The target was phosphoribosyl-ATP pyrophosphatase from Spirochaetaceae, possibly a single domain of it.

Target sequence: MIERLYAVIEQRKKDMPEGSYTTHLFNSGMSKIKKKTGEEAIELLLAEDHDEIVSEASDLIYHMLVLLAAADIKPEEIFKELESRE

Starting antibody Fv, with heavy (HC) and light (LC) chains each numbered sequentially: VH: QVQLVQSGAEVKKPGSSVKVSCKTSGGTFSNIAINWVRQAPGQGPEWMGRVIINSGTTNYAQKFQGRITITADKSTSTAYMELSSLTSEDTAIYYCARLVSDSDSFGIFYWGQGTLVTVSS VL: QSVLTQPPSASGTPGQRVTISCSGSSSKISSDGVNWYQHLPGTAPKLLMSSDNERPSGVPARFSGSKSGTSASLAISGLRSEDEADYYCASVIRITDYYVFGGGTKLTVL

Predicted complex (target, then binder):
Amino acid sequence: MIERLYAVIEQRKKDMPEGSYTTHLFNSGMSKIKKKTGEEAIELLLAEDHDEIVSEASDLIYHMLVLLAAADIKPEEIFKELESRE
Amino acid sequence: QVQLVQSGAEVKKPGSSVKVSCKTSGGTFSNIAINWVRQAPGQGPEWMGRVIINSGTTNYAQKFQGRITITADKSTSTAYMELSSLTSEDTAIYYCARLVSDSDSFGIFYWGQGTLVTVSS
Amino acid sequence: QSVLTQPPSASGTPGQRVTISCSGSSSKISSDGVNWYQHLPGTAPKLLMSSDNERPSGVPARFSGSKSGTSASLAISGLRSEDEADYYCASVIRITDYYVFGGGTKLTVL
């Protein structure tokens, strides 16, 4: 799932289609992407019930992947880093 | 500014097809996407699909897969939505729409005037 | 079935405040919120609110919006007879950019 989501985000970075929230983030730039990622992290910390936690965690993961794509970092690099800590 | 102009109303028989056009202008975005939404009497709006004008790339809602074809002519900034195998349940107003955003806000829909398609025997 | 849930109808008398809700599953209401549209018969839908609470130029201040968790609300204060219309919420699913709509609320002004 994470790899599929990243592939969609990368295609959006390439095509920049009108009407895509992902296009909006890339057009706004890294500073905005980082701000949104921080906002979703705070929303996750404030989430209390099961559905809120799932929703805010999903939003955080999505924005983290957009941040990675904006920095040209593949999720495989993150997975390898985590594996190296095993 | 952003404008969408659609073709006129159509009356169709069951089993036939309809093709609705939508010409757009305005906005600051170069990679325009045209979305198609319909609204049947007494029902909420229903997203049907979209086309990215420059590439012709389409995405269709699963409900319409196999019956819908959306095409684009980038030289005229025009999209076409064709719906086949019509039944009376396809009677609706069909809208084209663009979702436009600025640097701080995402998502303002601009709608065409709508095209009434009536399917009757 | 609509992906976003709205009450099918609402009513009020002139001068009252009416609230129309829009709720979804935990994944349906994006962090940038929903848009609200007014639809009068014979016209194109009109944008009333974007991003939950941003009012476009030309929309009266008596229209306001808010969001809480998985739900959003449109409020109309100082209700007028010309507010009688259908009202829809809409959002965009981030991964697919598919649009999702509420089933609509028919507002009657008594």

All structures and outcomes came from a predictive model rather than measurement, and real binding may differ.

Design 1, HC S105E + HC F106L + LC R94F + LC Y98E: predicted binding held steady versus the starting antibody, which remained the working design. HC Phe106 had packed against target Gly19, Ser20, Tyr21 and His24, whereas leucine reached only His24. LC Phe94 lacked the arginine's contacts with target Tyr21 and Asp59, but kept Tyr62 and added a backbone hydrogen bond to Arg12. Neither new glutamate made a lasting contact. The contacts did not explain why these losses were tolerated.

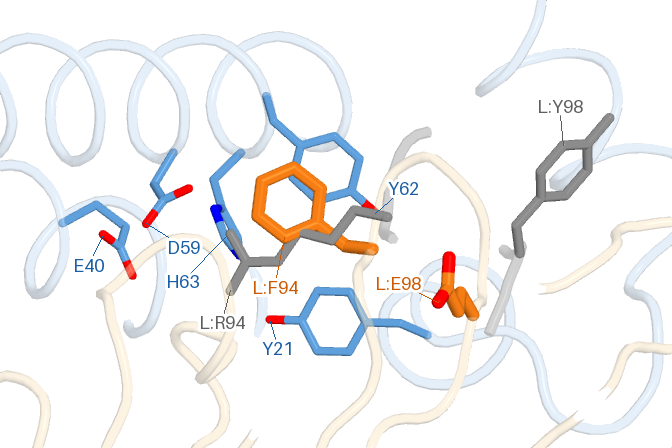
LC R94F + LC Y98E near target Tyr21, Asp59 and Tyr62, with old side chains gray, new ones orange and target residues blue. In every panel, a dashed line is a polar contact in that particular model; the text goes by what most predictions agree on, which may be fewer bonds.

With HC N31G + LC D32W + LC D97K, predicted binding weakened. The complex could not be modelled reliably, so the new contacts were unknown. HC Asn31 had hydrogen-bonded to the backbone of target Asp15, while LC Asp32 and LC Asp97 had formed salt bridges with target Lys36 and Arg12, respectively. Placing lysine opposite that arginine may have been unfavorable, but no edit was isolated.

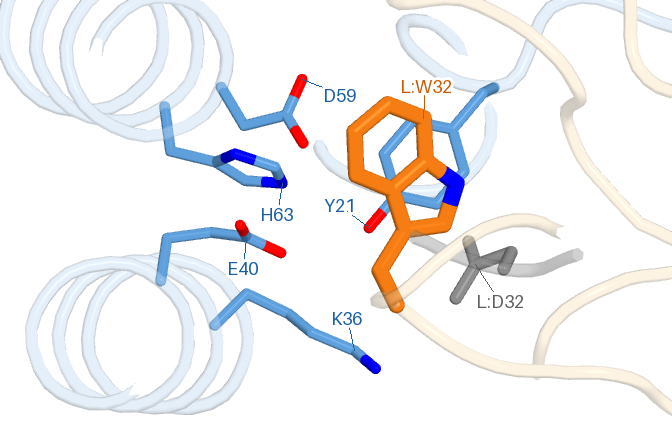
LC D32W near target Tyr21, Lys36 and Glu40.

Swapping in LC D32S alone left predicted binding much like that of the working design, and the edit was not kept. The serine in CDR-L1 gave up the salt bridge to target Lys36 and the packing on Tyr21. Meanwhile, LC Arg94 gained contacts with target Glu40 and His63, and LC Ile95 with Tyr62, which may have compensated.

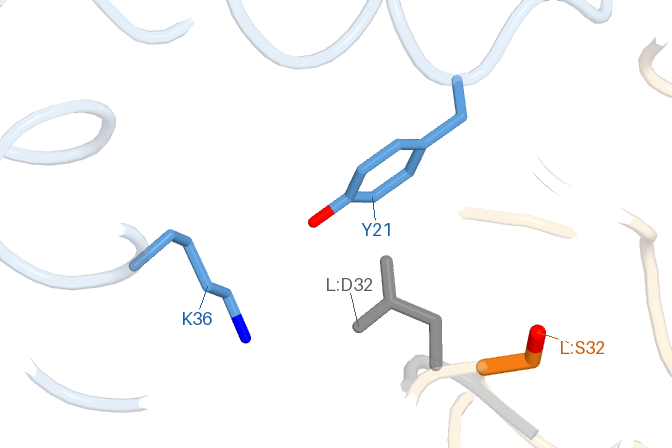
LC D32S beside target Tyr21 and Lys36.

Predicted binding by the HC F29S + HC I32V + HC S105L + LC D32S variant surpassed that of the working design, which it replaced. In CDR-H1, HC Phe29 had covered target Pro17, Glu18, Thr23 and Asn27, while serine met only Glu18. HC Val32 and HC Leu105 stayed at the margins, as their predecessors had, and LC Ser32 only grazed target Asp59. The contacts did not account for the gain, although the neutral result for LC D32S alone suggested a role for the HC edits.

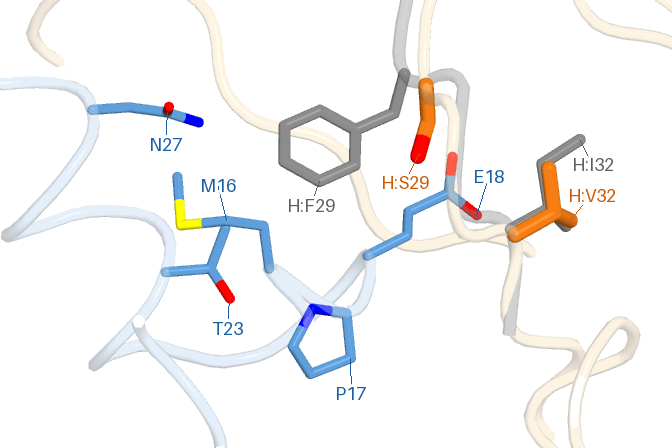
HC F29S + HC I32V near target Pro17, Glu18, Thr23 and Asn27.

Design 5, HC L99M: predicted binding improved over the working design, and the edit was carried forward. This CDR-H3 residue still packed on target Gly19, although the hydrogen bond between their backbones disappeared. Elsewhere, LC Ser31 came to rest against target Asp59. Glycine leaves the target's backbone exposed, and flexible, unbranched methionine may have fitted that surface better than leucine.

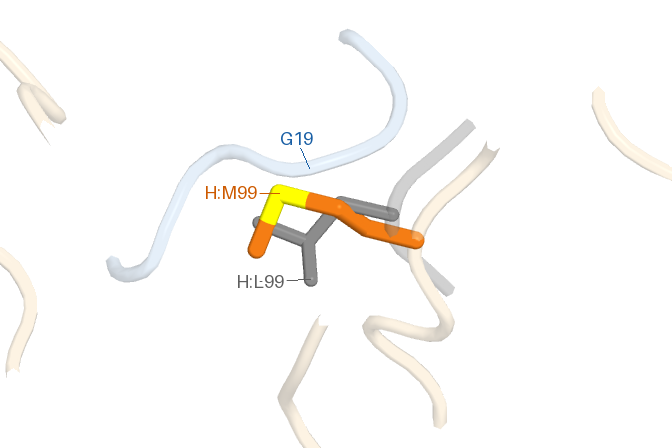
HC L99M beside target Gly19.

With LC S31K, predicted binding weakened. The serine in CDR-L1 had packed on target Asp59, but lysine found no stable partner. An acidic neighborhood was thus not enough to reward a positive charge, perhaps because the long side chain did not settle into a salt bridge.

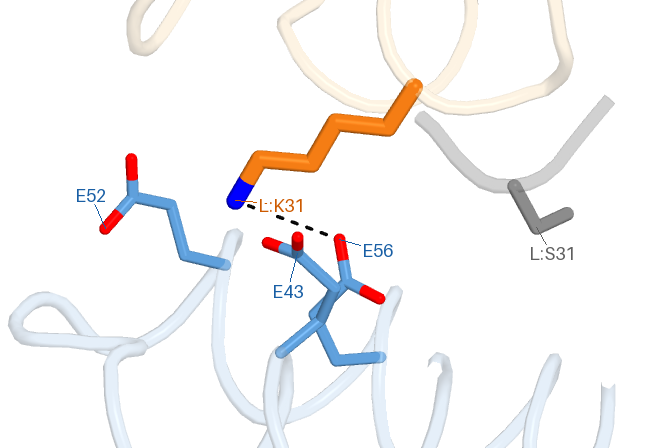
LC S31K near target Glu43, Glu52 and Glu56, with the previous binder overlaid on the new pose.

Swapping in HC S101T left predicted binding about the same, and the working design was unchanged. Threonine preserved the serine's hydroxyl and all its contacts: hydrogen bonds with the target's Gly19 backbone and Asn27, and packing on Thr23 and His24. The site apparently had room for an extra methyl group. LC Ser31 lost its contact with target Asp59 at no evident cost.

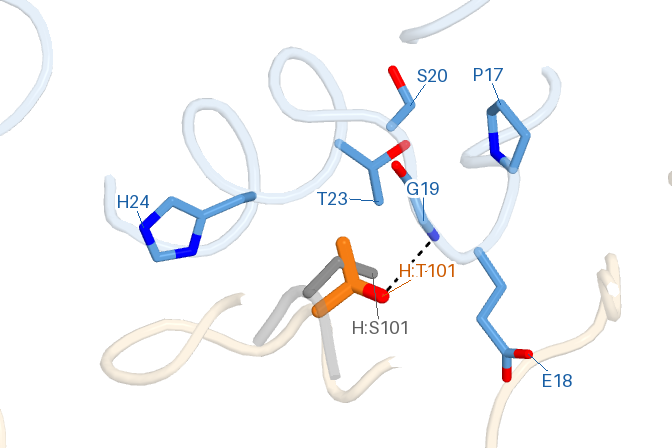
HC S101T near target Gly19, Thr23 and His24.

Predicted binding by the HC N31F + HC M99K + LC R94T variant trailed that of the working design. HC Phe31 packed on target Asp15 and Pro17 but could not supply the asparagine's side-chain hydrogen bond. HC Lys99 still lay against target Gly19, and LC Thr94 kept Tyr21 and Tyr62 while losing the salt bridge to Asp59. Neighboring CDR-H3 residues also lost contacts with target Glu18 and His24. The missing polar interactions were a plausible cause, though their shares could not be separated.

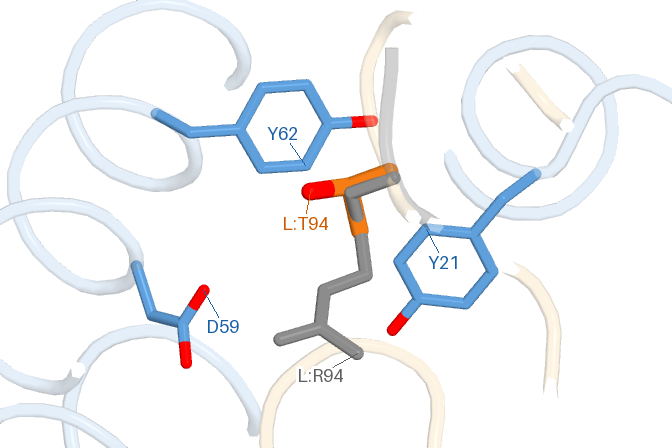
LC R94T near target Tyr21, Asp59 and Tyr62.

Design 9, HC S101T + LC S30I + LC T96F + LC D97H: predicted binding deteriorated sharply versus the working design, and the pose shifted. HC Thr101 retained its contacts, but LC Ile30 lost a hydrogen bond to target Glu56. LC His97 replaced the aspartate's salt bridge to target Arg12 with a hydrogen bond and no longer held Ser20 or Tyr21. LC Phe96 packed on target Tyr21 and Tyr62, possibly displacing LC Arg94, which lost Asp59 and Tyr62. Since HC S101T alone had been neutral, the LC edits were the likelier cause.

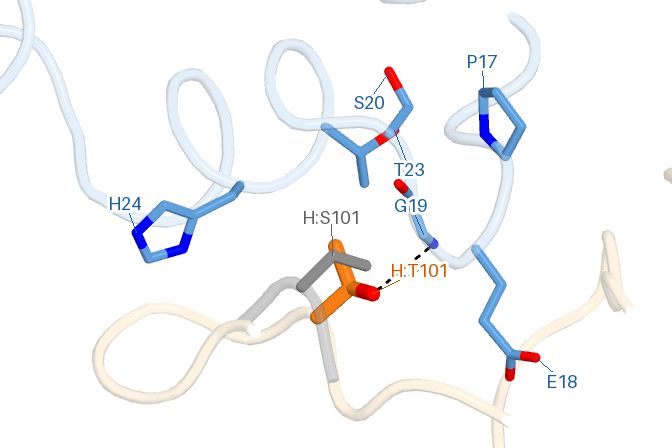
HC S101T near target Gly19, Ser20, Thr23 and His24.

With HC F106D + LC S27K + LC S32T, predicted binding weakened greatly, and no dependable pose emerged. The two LC serines had made only glancing contacts, whereas HC Phe106 had covered target Gly19, Ser20, Tyr21 and His24. A small, charged aspartate would be expected to suit that uncharged surface poorly, but it was not tested alone.

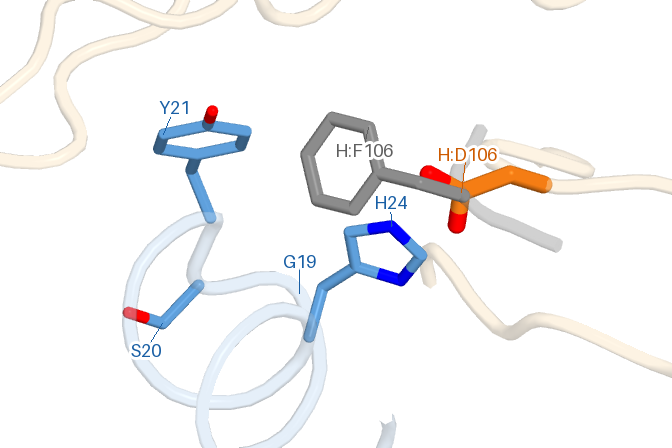
HC F106D near target Gly19, Ser20, Tyr21 and His24.

Swapping in HC N31D produced a far weaker predicted binder. Aspartate kept the packing on target Pro17 and the backbone hydrogen bond with Glu18, but lost the hydrogen bond to the Asp15 backbone and brought a negative charge close to that acidic residue. Because asparagine and aspartate have nearly the same shape, the loss probably reflected the exchange of a hydrogen-bond donor for a repelling charge.

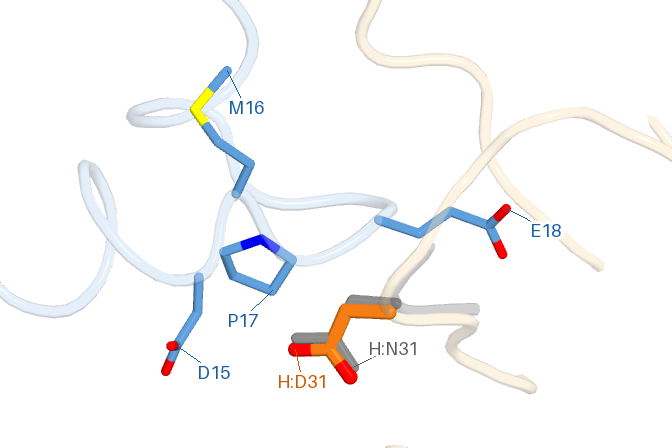
HC N31D near target Asp15, Pro17 and Glu18.

Predicted binding by the HC S101T + LC S31M + LC R94K variant exceeded that of the working design, and all three edits were adopted. In CDR-L3, LC Lys94 kept the arginine's salt bridge to target Asp59 and its packing on Tyr21 and Tyr62. It added a salt bridge to Glu40, along with packing and a hydrogen bond at His63. HC Thr101 behaved as before, LC Met31 made no persistent contact, and HC Ser103 lost a backbone hydrogen bond to target Ser28. A compact charged tip between two acids offered a plausible explanation, but the lysine was not isolated.

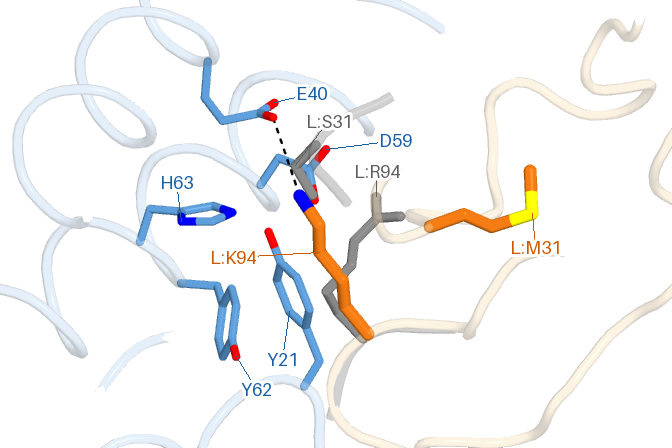
LC R94K + LC S31M near target Tyr21, Glu40, Asp59, Tyr62 and His63.

Design 13, HC N31D + HC V32L + HC D102L + LC K28Y: predicted binding deteriorated greatly versus the working design. HC Asp31 again placed its charge near target Asp15, and HC Arg98 stopped packing on Glu18. HC Leu32 remained peripheral, HC Leu102 preserved a backbone hydrogen bond to target His24, and LC Tyr28 found no partner. Given its earlier effect alone, HC N31D may have been enough to cause the decline.

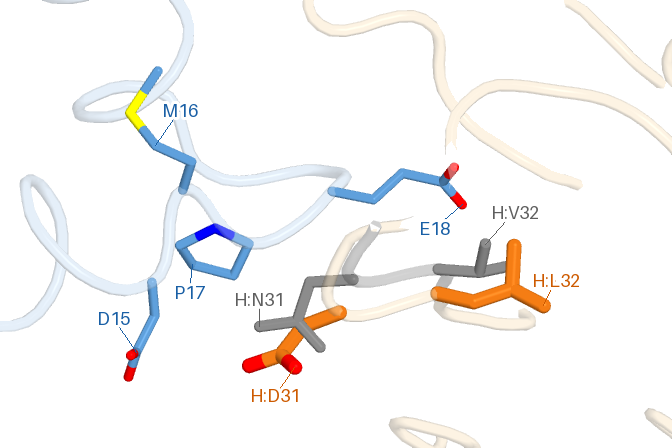
HC N31D + HC V32L near target Asp15, Pro17 and Glu18.

With HC R98H, predicted binding weakened. The CDR-H3 arginine had packed on target Glu18 and formed a salt bridge with it, whereas the shorter, mostly neutral histidine scarcely reached it. HC Ser29 and HC Asn31 also lost contacts with target Pro17 or Glu18, and new contacts elsewhere did not make up the difference. The arginine therefore appeared to help hold this target loop against CDR-H1.

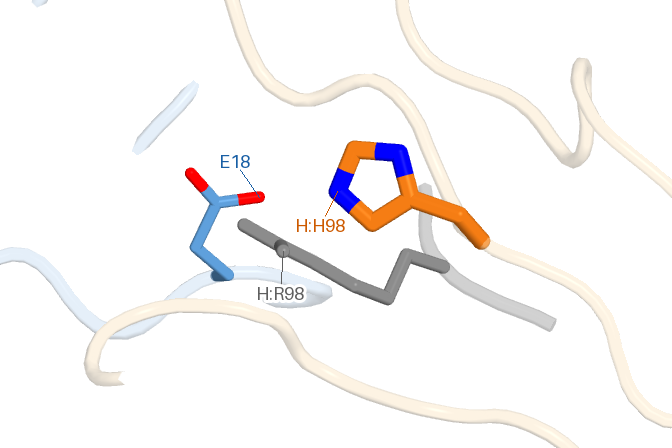
HC R98H beside target Glu18.

Swapping in LC V92T left predicted binding essentially unchanged, and the edit was not retained. The similarly shaped threonine packed on target Tyr21, where valine had made no regular contact. LC Asp52 gained a salt bridge to target Lys36 but also approached the like-charged Glu39, and LC Lys94 lost its bridge to Glu40. These changes may have cancelled out.

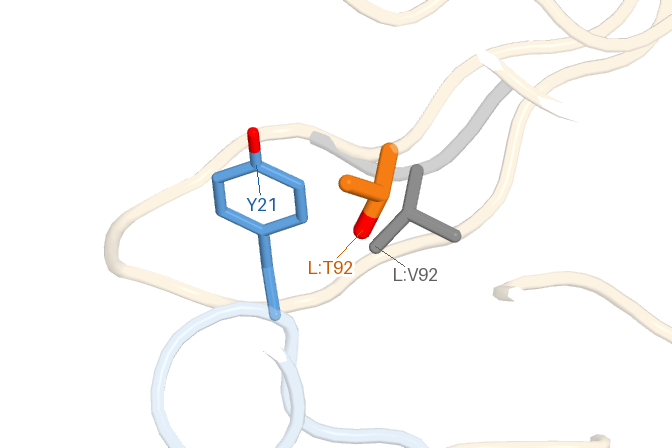
LC V92T beside target Tyr21.

Predicted binding by the HC L105Q + HC F106Y + LC S30K + LC S32M variant fell short of that of the working design. HC Tyr106 still packed on target Ser20, Tyr21 and His24 and now hydrogen-bonded to the Gly19 backbone, while HC Gln105 stayed marginal. LC Lys30 traded a hydrogen bond to target Asp59 for a salt bridge to Glu56, and LC Met32 lost the serine's packing on Tyr21. With both gains and losses, the contacts pointed to no single cause.

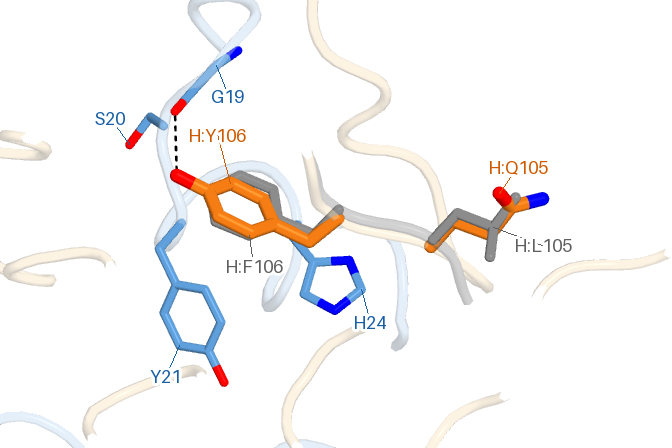
HC F106Y + HC L105Q near target Gly19, Ser20, Tyr21 and His24.

Design 17, HC A33E: predicted binding deteriorated steeply versus the working design. The CDR-H1 alanine had both packed on target Glu18 and hydrogen-bonded to it through its own backbone. Glutamate kept only the hydrogen bond. A larger, negative side chain was probably a poor fit in both size and charge beside the target's glutamate.

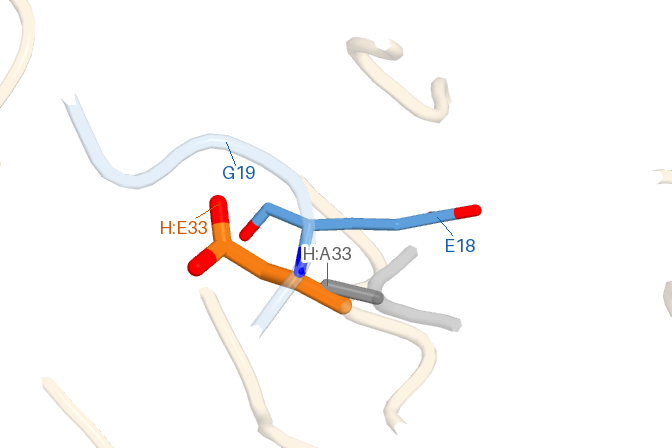
HC A33E near target Glu18 and Gly19.

With LC D97N, predicted binding weakened. Asparagine retained the packing on target Ser20 and the hydrogen bond to the Tyr21 backbone, but lost the salt bridge to Arg12 and the hydrogen bond to Ser20. As the shape hardly changed, this CDR-L3 position appeared to need the carboxylate itself.

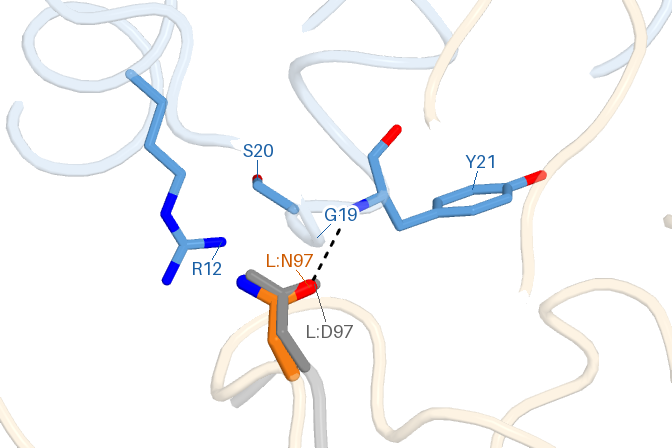
LC D97N near target Arg12, Ser20 and Tyr21.

Design 12 was the best overall, carrying HC F29S + HC I32V + HC L99M + HC S101T + HC S105L + LC S31M + LC D32S + LC R94K. Its predicted binding was far better than that of the starting antibody, and its interface was modelled with moderate confidence.

Final sequence: VH: QVQLVQSGAEVKKPGSSVKVSCKTSGGTSSNVAINWVRQAPGQGPEWMGRVIINSGTTNYAQKFQGRITITADKSTSTAYMELSSLTSEDTAIYYCARMVTDSDLFGIFYWGQGTLVTVSS VL: QSVLTQPPSASGTPGQRVTISCSGSSSKISMSGVNWYQHLPGTAPKLLMSSDNERPSGVPARFSGSKSGTSASLAISGLRSEDEADYYCASVIKITDYYVFGGGTKLTVL

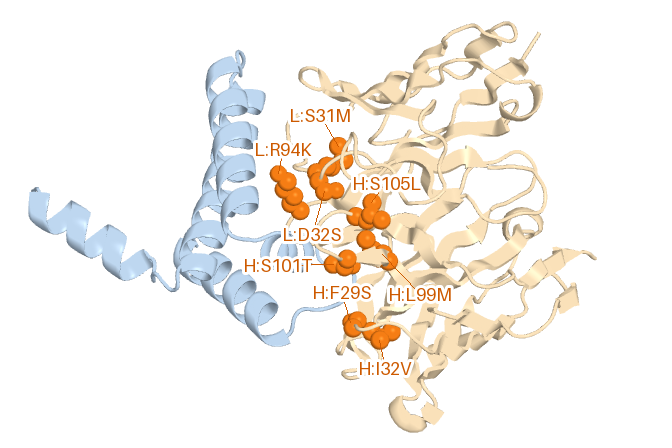
The final complex, with the target pale blue, the binder pale orange and side chains that differ from the start as orange spheres.

The predictions favored a binder that gripped the target's Met16 to Ser20 loop and matched the charges around it. Single edits supported a neutral hydrogen-bond donor at HC Asn31 facing target Asp15, a small residue at HC Ala33 and a long cation at HC Arg98 for target Glu18, methionine at HC 99 over target Gly19, and a carboxylate at LC Asp97 for target Arg12 and Ser20. Serine and threonine served equally at HC 101.

On evidence from combined edits only, the predictions also favored a hydrophobic residue such as HC Phe106 against target Tyr21 and His24, and lysine at LC 94 among target Glu40, Asp59 and His63. The salt bridge from LC 32 to target Lys36 appeared dispensable. The clearest changes to avoid were acids at HC 31 or HC 33, removal of the charge at HC 98 or LC 97, and lysine at LC 31.